Client: The target is a PEP-CTERM protein-sorting domain-containing protein from Niveibacterium: MIRTLTLAGLIALLPATSFAAPITSADGWQTFYFGDTGSSWLDAPAFDDTALPSHFELTLDHAALLQVTDGGFAGDRFDVQVNGKHLGFTSTVAAGTDDLGLDFDAAYASTTHSHGSWLLAAGSYTITGTAADSAFGAGIGALRVAEVPEPSSLAMLLGGLGLLGATRFARKR

The starting nanobody, numbered sequentially, is: QVQLVESGGALVQPGGSLRLSCAASGFTFPIPVIRWYRQAPGKEREWVAGMLVPGNRISYEDSVKGRFTISRDDARNTVYLQMNSLKPEDTAVYYCNVISDGSYWGQGTQVTVSS

A model of the two together, with the target as the first chain:
């Protein structure tokens, strides 16, 4: 388990050079950058030669939605990975110069910008990704954790029907 | 053919100002990434300023922050570097770089700051 590994053995003898605190639903959109198609998400814009591959830590006490969106220009698309395993792709959209900048709420709600939503069970996760399509060779995107509606017993009942508002397919068109 | 041509380099006194231009031709906008680099004699090329055009994300190397300003004029297909409060250590050949369907560099323009 990621939490067990980072706390128990690897860090105890070193200064607390901690990774960033795990993201919660209260943190909102967390920005990432990317370069060419196939490149990893970056912690700084692609013009910055010191940019490093970025990753995001999630610790979920209950099931929640991982949501990912393109920003800036339209046409980018992401391959999203959880704990090193492919989770899914954000939606396919046409390339365009509709520049939504850092307005990730607008981008996520739009039909012009690629996005996706996936239900994750309670647990600890490392989220990474790549630019599956980088229509202009560089760009910006974001991810967030969103709450699943209560109650959990309703979520269990709807799990058999595949309808608790949060399946990744509910966002793909 | 994409081509980039820098201009505006000159000899100036310390404390002076210059505006470098980088005229772009032969490519289709938009250009998502614009950068300025410089290279002093006998030194490695160093990054000076960058702009990610979607989202208008701009950053500068620490030693030029507050003195240099990167900008663009899409109507003229031109990128600028406004350099104020110039110091002798700013002496270098300045290069613009853009990314579009590839990475493209200009030939450079010489800036000399001498007392």
């Amino acid at each position: 388990m990621i939490r067990t590994l980072t706390l128990a053995g690897l860090i105890a003898l070193l200064p607390a050079t901690s990774f960033a605190a795990p993201i919660t639903s209260a943190d909102g959109w967390q920005t990432f950058y990317f370069g060419d198609t196939g490149s990893s998400w970056l912690d700084a814009p692609a013009f910055d030669d010191t940019a490093l591959p970025s990753h995001f830590e999630l610790t979920l006490d209950h099931a929640a939605l991982l949501q990912v969106t393109d920003g800036g220009f339209a046409g980018d698309r992401f391959d999203v990975q959880v704990n090193g395993k492919h989770l899914g792709f954000t939606s396919t959209v046409a390339a365009g110069t509709d520049d939504l900048g850092l307005d990730f709420d607008a981008a996520y709600a739009s039909t012009t910008h690629s996005h996706g939503s996936w239900l994750l069970a309670a647990g600890s996760y490392t989220i990474t990704g790549t630019a599956a399509d980088s229509a202009f060779g560089a760009g910006i995107g974001a991810l967030r954790v969103a709450e699943v509606p209560e109650p959990s017993s309703l979520a269990m009942l709807l799990g058999g029907l595949g309808l608790l508002g949060a399946t990744r397919f509910a966002r793909k068109r | 053919q994409v081509q980039l041509v820098e201009s505006g380099g000159a000899l100036v006194q310390p404390g002076g100002s210059l505006r470098l231009s980088c005229a772009a031709s032969g490519f289709t906008f938009p250009i998502p990434v614009i950068r300025w680099y410089r290279q002093a004699p006998g030194k490695e090329r160093e990054w000076v300023a960058g702009m990610l055009v979607p989202g208008n994300r701009i950053s500068y190397e620490d030693s030029v922050k507050g003195r240099f300003t990167i900008s663009r004029d899409d109507a003229r297909n031109t990128v600028y570097l406004q350099m104020n409060s110039l110091k002798p250590e700013d002496t270098a050949v300045y290069y613009c770089n853009v990314i579009s369907d590839g990475s493209y560099w200009g030939q450079g323009t010489q800036v000399t700051v001498s007392s």

Consultant: All structures and binding effects here are computed, not measured.

Client: Would alanine in place of Pro32, with asparagine in place of Ser59, improve on this parent?

Consultant: No, a setback is predicted. In CDR1, Ala32 keeps target Phe136 but loses Ala138. In CDR2, Asn59 adds a hydrogen bond to target Asp48. That apparently cannot offset the losses, which include binder Arg35's salt bridge to target Asp49 and binder Leu52's contact with target Pro45.

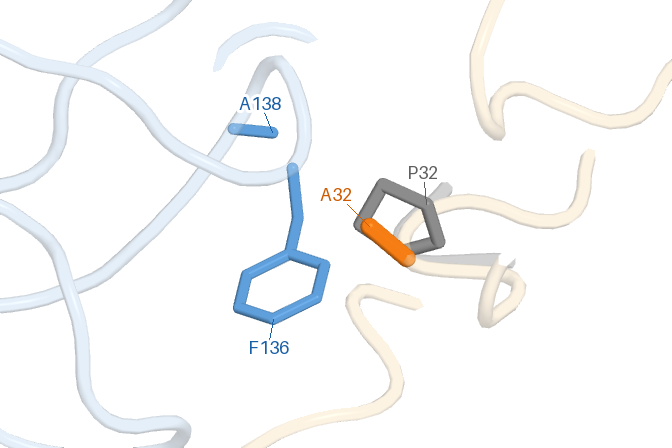
Alanine in place of Pro32 near target Phe136 and Ala138, with old side chains gray, new ones orange and target residues blue. Throughout, dashed lines are the polar contacts of just the one model drawn; some don't hold up in repeat predictions, and the text doesn't count them.

Client: How do methionine in place of Pro30 and arginine in place of Pro54 alter the interaction?

Consultant: It is predicted to be greatly diminished, with no reliable placement on the target. In the parent, Pro30 in CDR1 rests against target Phe73, Thr97 and Phe136, and Pro54 in CDR2 against target Gly72 and Phe73. Long, flexible chains may be poor substitutes for these compact rings.

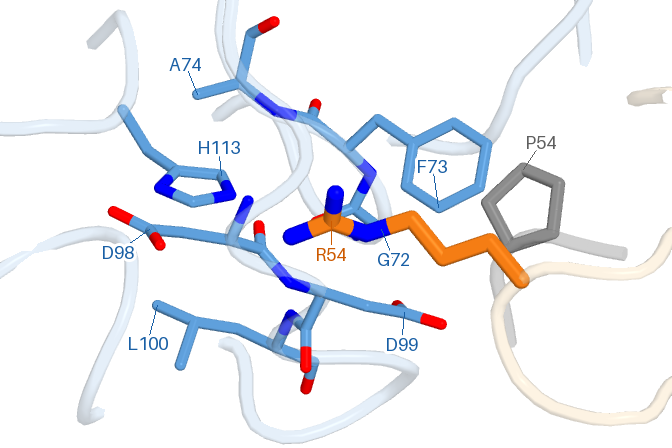
Arginine in place of Pro54, overlaid on the parent's pose, near target Gly72, Phe73 and Asp99.

Client: True or false: glycine in place of Asn56, with tyrosine in place of Arg57, changes binding very little.

Consultant: False; predicted binding improves, and this mutant becomes the parent. Arg57 lies against target Leu102 and Ile140, whereas Tyr57 meets target Tyr33, Ala44, Pro45, Phe47 and Asp48, hydrogen-bonding to the last. A ring with a polar tip plausibly suits this aromatic patch edged by an acid. Binder Ser59 trades its Phe47 contact for a hydrogen bond to Asp48, and Arg35's salt bridge goes. Position 56 has no consistent contact either way, but glycine could help by letting CDR2 bend.

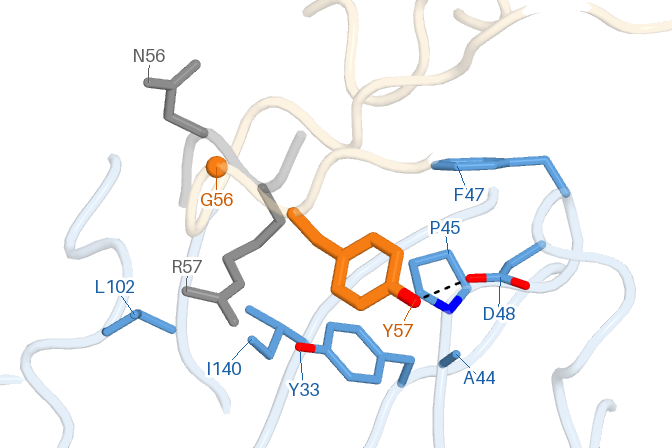
Tyrosine in place of Arg57 and glycine in place of Asn56, with target Tyr33, Pro45, Phe47 and Asp48.

Client: Does alanine in place of Val53, with arginine in place of Gly55, disrupt association?

Consultant: Yes, severely, in the prediction, and no dependable binding mode emerges. In the parent's CDR2, Val53 only grazes target Phe73, and Gly55 brushes target Gly101 and Leu102. Such light contacts explain little; the loop may need glycine's small size or backbone freedom.

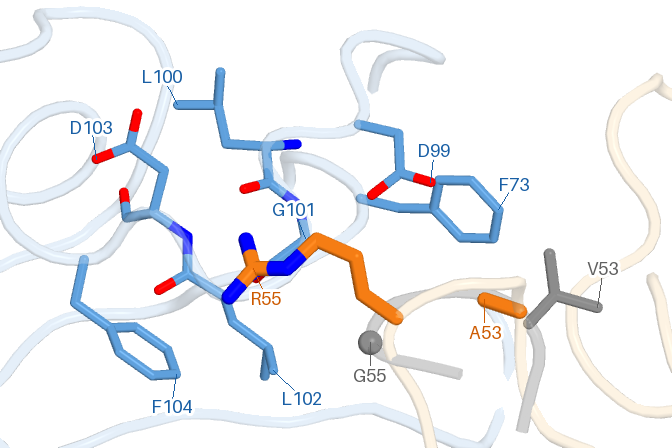
Arginine in place of Gly55 and alanine in place of Val53, overlaid on the parent's pose, near target Phe73, Gly101 and Leu102.

Client: Would glutamine in place of Pro32, with tryptophan in place of Gly55, give us a better binder?

Consultant: No, a large setback is predicted, and the docking becomes uncertain. The parent's Pro32 nestles against target Phe73, Phe136 and Ala138. Glutamine may be too long there, or tryptophan too bulky beside target Gly101 and Leu102.

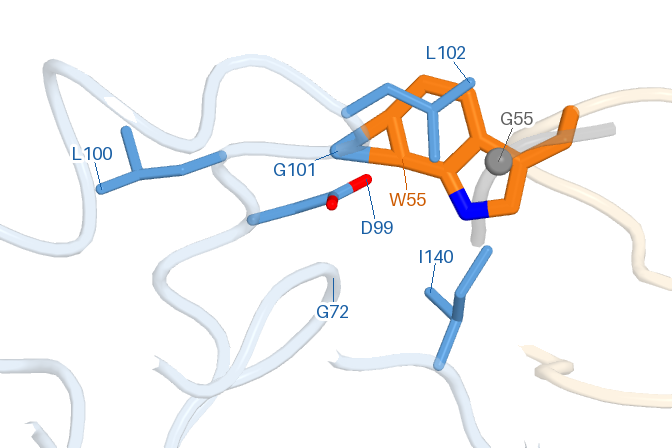
Tryptophan in place of Gly55, near target Asp99, Gly101 and Leu102.

Client: What do threonine in place of Ile31 and tryptophan in place of Tyr57 do to the interaction?

Consultant: They are expected to weaken it sharply, leaving no trustworthy pose. Ile31 hardly touches target Phe73, though it might support CDR1. Tryptophan is larger than tyrosine and lacks its hydroxyl, so it may fit poorly between target Tyr33 and Asp48.

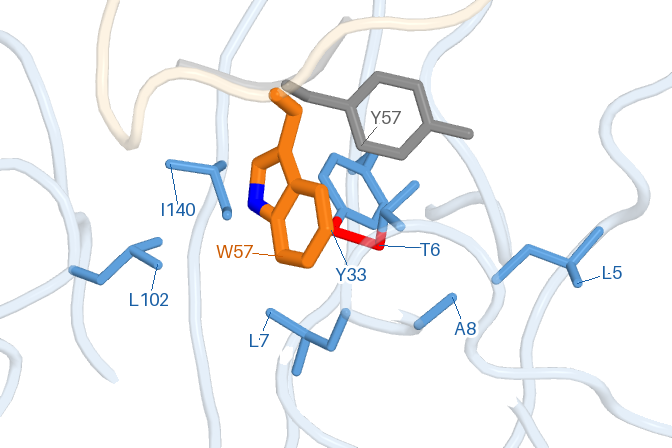
Tryptophan in place of Tyr57, with target Tyr33, Leu102 and Ile140.

Client: True or false: valine in place of Gly50, with glutamate in place of Pro54, makes little difference.

Consultant: False; modelled binding deteriorates badly, with no clear docking position. Gly50 in CDR2 skims target Phe47, so valine could crowd that ring. Glutamate replaces the proline lying against target Gly72 and Phe73, and may bring a negative charge close to target Asp99.

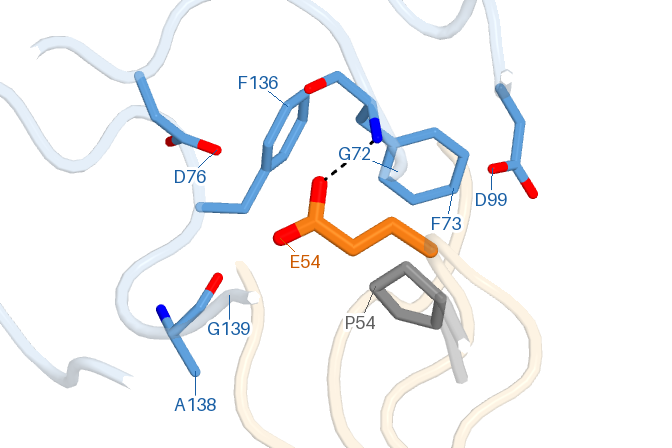
Glutamate in place of Pro54, near target Gly72, Phe73 and Asp99.

Client: Is association disrupted by arginine in place of Gly55 and serine in place of Tyr57?

Consultant: Yes, it is predicted to suffer greatly, and the nanobody sits differently. Arg55 now meets target Leu42 and Ala51, hydrogen-bonding to the latter's backbone, while Ser57 bonds to the backbone of target Asp36. These contacts seem a poor exchange for tyrosine's broad packing.

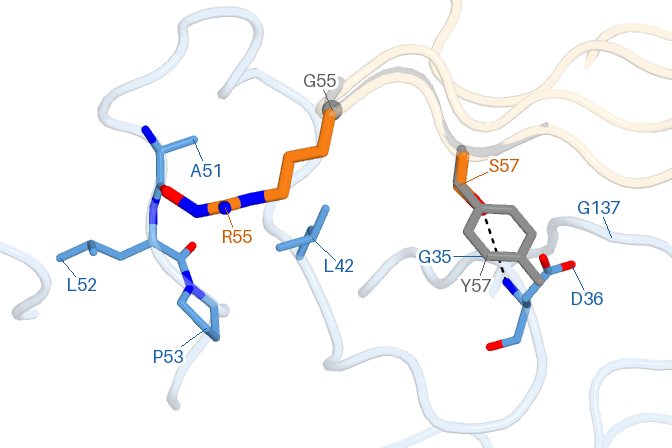
Serine in place of Tyr57 and arginine in place of Gly55, with the parent overlaid on the mutant's pose, near target Asp36, Leu42 and Ala51.

Client: Would proline in place of Leu52, with tyrosine in place of Pro54, improve on the parent?

Consultant: No, it is a major predicted setback, without a credible pose. Leu52 in CDR2 spans target Tyr33, Pro45, Phe47, Ala138 and Gly139. Proline would probably shorten that hydrophobic reach and strain the backbone, while tyrosine may not fit beside target Phe73.

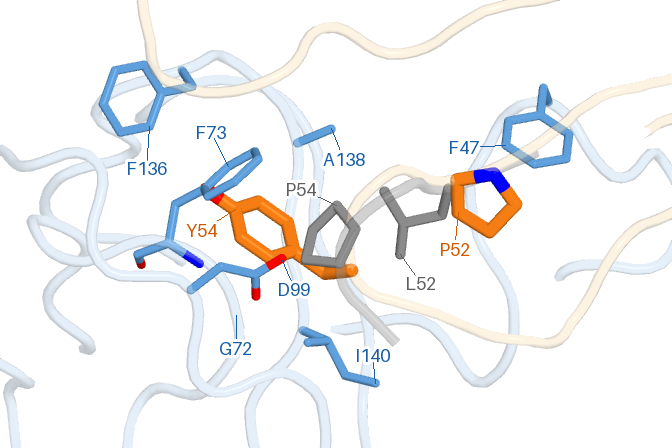
Proline in place of Leu52 and tyrosine in place of Pro54, overlaid on the parent's pose, near target Phe47, Phe73 and Ala138.

Client: How does phenylalanine in place of both Pro54 and Tyr57 affect the interaction?

Consultant: The computed interaction is much diminished, and placement is unreliable. Phe57 lacks a hydroxyl to offer target Asp48, and Phe54 gives up proline's compact shape next to target Gly72 and Phe73. Either could be responsible.

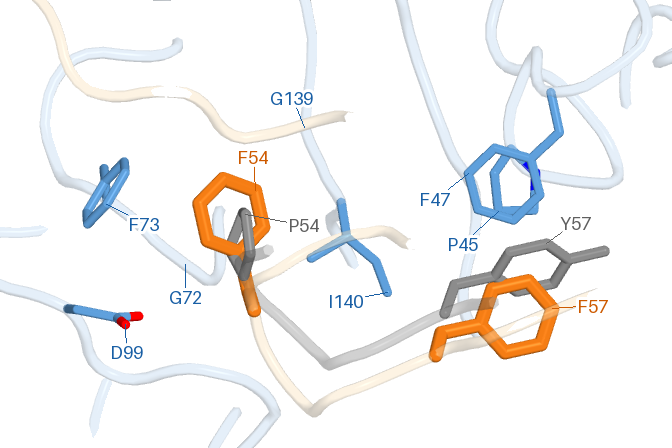
Phenylalanine in place of Tyr57 and Pro54, near target Pro45, Phe47, Gly72 and Phe73.

Client: True or false: tyrosine in place of Phe29, with glutamine in place of Tyr57, leaves binding about the same.

Consultant: False; predicted binding falls steeply and the pose shifts. In CDR1, Phe29 touches target Phe136, but Tyr29 finds no lasting partner. Gln57 contacts and hydrogen-bonds to target Tyr33 alone, abandoning the rest of tyrosine's patch. Binder Pro32 and Leu52 also lose target Ala138 and Pro45, respectively.

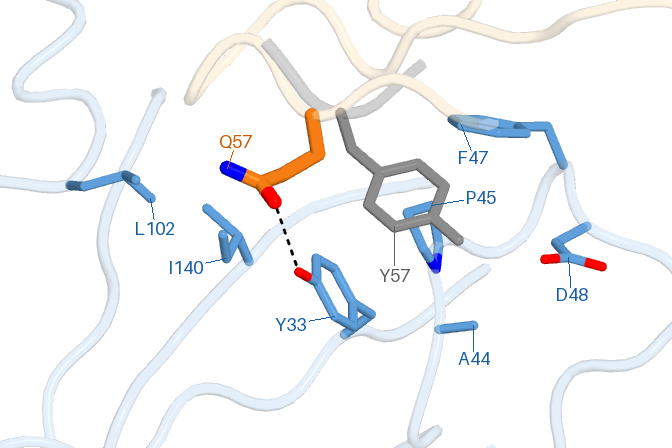
Glutamine in place of Tyr57, with target Tyr33, Pro45, Phe47 and Asp48.

Client: Does asparagine in place of Pro32, with threonine in place of Asp101, disrupt association?

Consultant: No, association is predicted to be promoted, and this mutant is the new parent. Asn32 keeps target Phe73 and Phe136 and hydrogen-bonds to the backbone of Phe136 and Ala138, something proline, having no donor, cannot do. In CDR3, binder Asp101 has no stable contact, whereas Thr101 leans on target Phe136, plausibly a better home for an uncharged group. Binder Pro54 also gains target Asp99. The two mutations' shares cannot be separated.

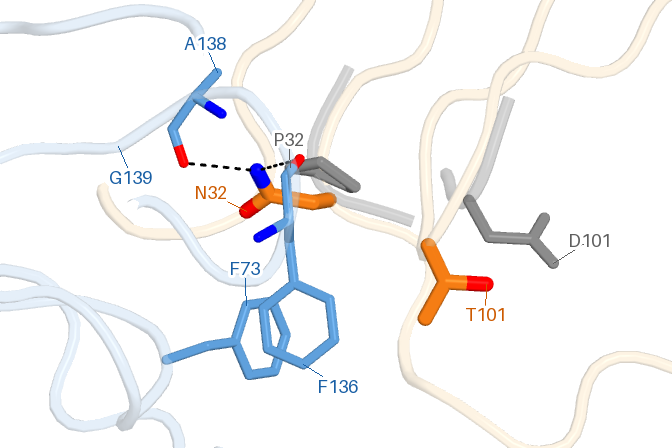
Asparagine in place of Pro32 and threonine in place of Asp101, near target Phe73, Phe136 and Ala138.

Client: Would leucine in place of Ile31, with threonine in place of Tyr57, be an improvement?

Consultant: No, the prediction is a setback. Leu31 grazes target Phe73 as isoleucine does. Thr57 keeps target Tyr33 and Pro45 and hydrogen-bonds to Tyr33, but seems too short for Phe47 and Asp48. Binder Trp47 gains target Asp48, yet binder Pro30 and Thr101 lose target Phe136, and Leu52 loses Pro45.

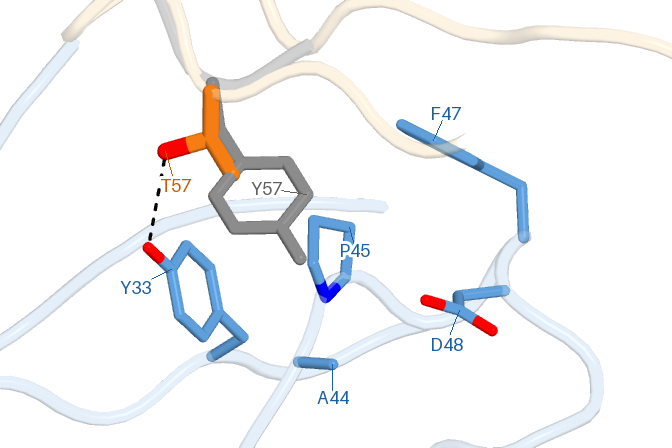
Threonine in place of Tyr57, with target Tyr33, Pro45, Phe47 and Asp48.

Client: How do lysine in place of Arg35 and glycine in place of Leu52 change the interaction?

Consultant: It is predicted to be heavily diminished, with no convincing pose. Arg35 in CDR1 lies against target Phe47, and lysine keeps its charge but not its flat end. Glycine removes the whole side chain that meets target Tyr33, Pro45, Phe47 and Gly139, probably leaving a gap.

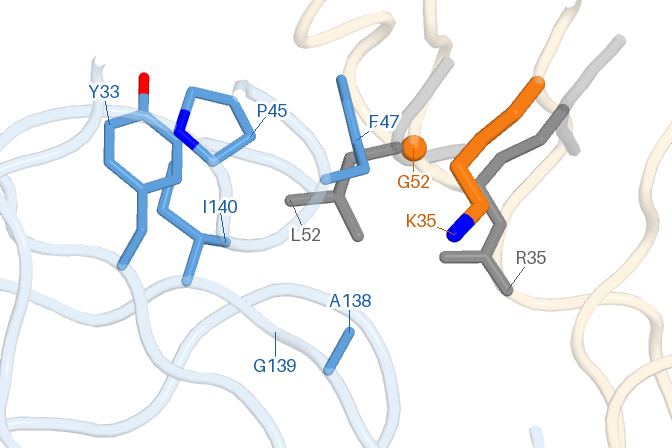
Glycine in place of Leu52 and lysine in place of Arg35, near target Tyr33, Pro45 and Phe47.

Client: True or false: lysine in place of Pro30, with phenylalanine in place of Tyr57, barely changes binding.

Consultant: False; predicted binding deteriorates markedly. Lys30 keeps target Phe73 but loses Thr97 and Phe136. Phe57 keeps target Pro45 and Phe47 but loses Tyr33 and the Asp48 hydrogen bond. Binder Phe29, Trp47 and Ser59 pick up target Thr97, Asp48 and Phe47, respectively, apparently without compensating.

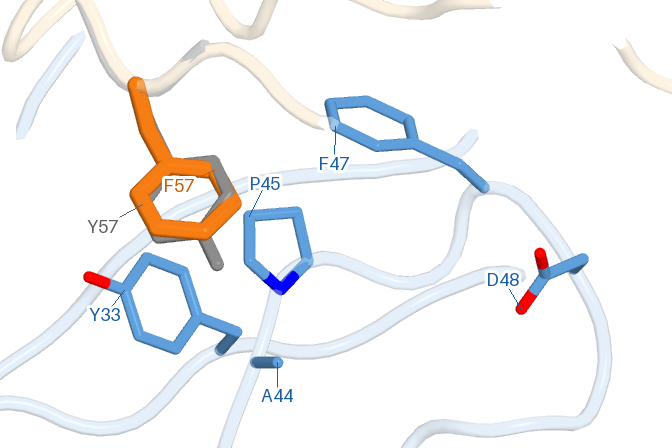
Phenylalanine in place of Tyr57, with target Tyr33, Pro45, Phe47 and Asp48.

Client: Which design comes out best?

Consultant: The one carrying Asn32, Gly56, Tyr57 and Thr101, predicted to bind far better than the start, with a confidently modelled interface: QVQLVESGGALVQPGGSLRLSCAASGFTFPINVIRWYRQAPGKEREWVAGMLVPGGYISYEDSVKGRFTISRDDARNTVYLQMNSLKPEDTAVYYCNVISTGSYWGQGTQVTVSS

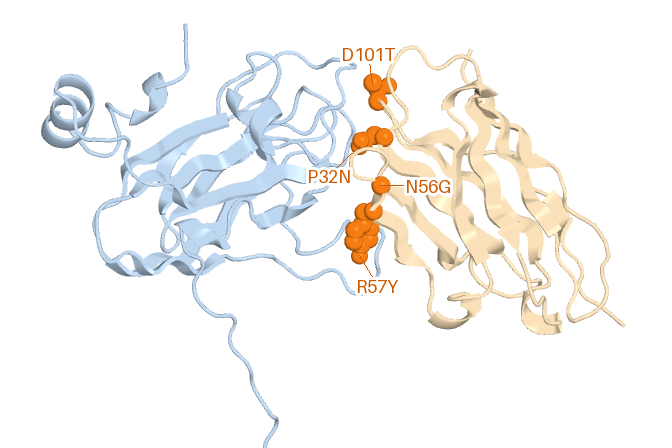
The final complex, with the target pale blue, the binder pale orange and the mutated side chains as orange spheres.

Client: What does this target want from a binder?

Consultant: The predictions favor covering two aromatic patches. Around target Tyr33, Pro45 and Phe47, they favor hydrophobic Leu52 and the ring of Tyr57, with binder Val33, Arg35 and framework Trp47 also against Phe47. The hydroxyl-bearing Tyr57 and Ser59 bond to target Asp48.

Around target Phe73 and Phe136, they favor compact prolines at binder positions 30 and 54, aromatic Phe29, uncharged Thr101, and a short hydrogen-bonding side chain at 32 that reaches the target backbone.

They disfavor replacing Tyr57, even with another aromatic, shrinking Leu52, exchanging those two prolines, or adding bulk at binder Gly50 or Gly55. Since all mutations come in pairs, each single-position preference remains an inference.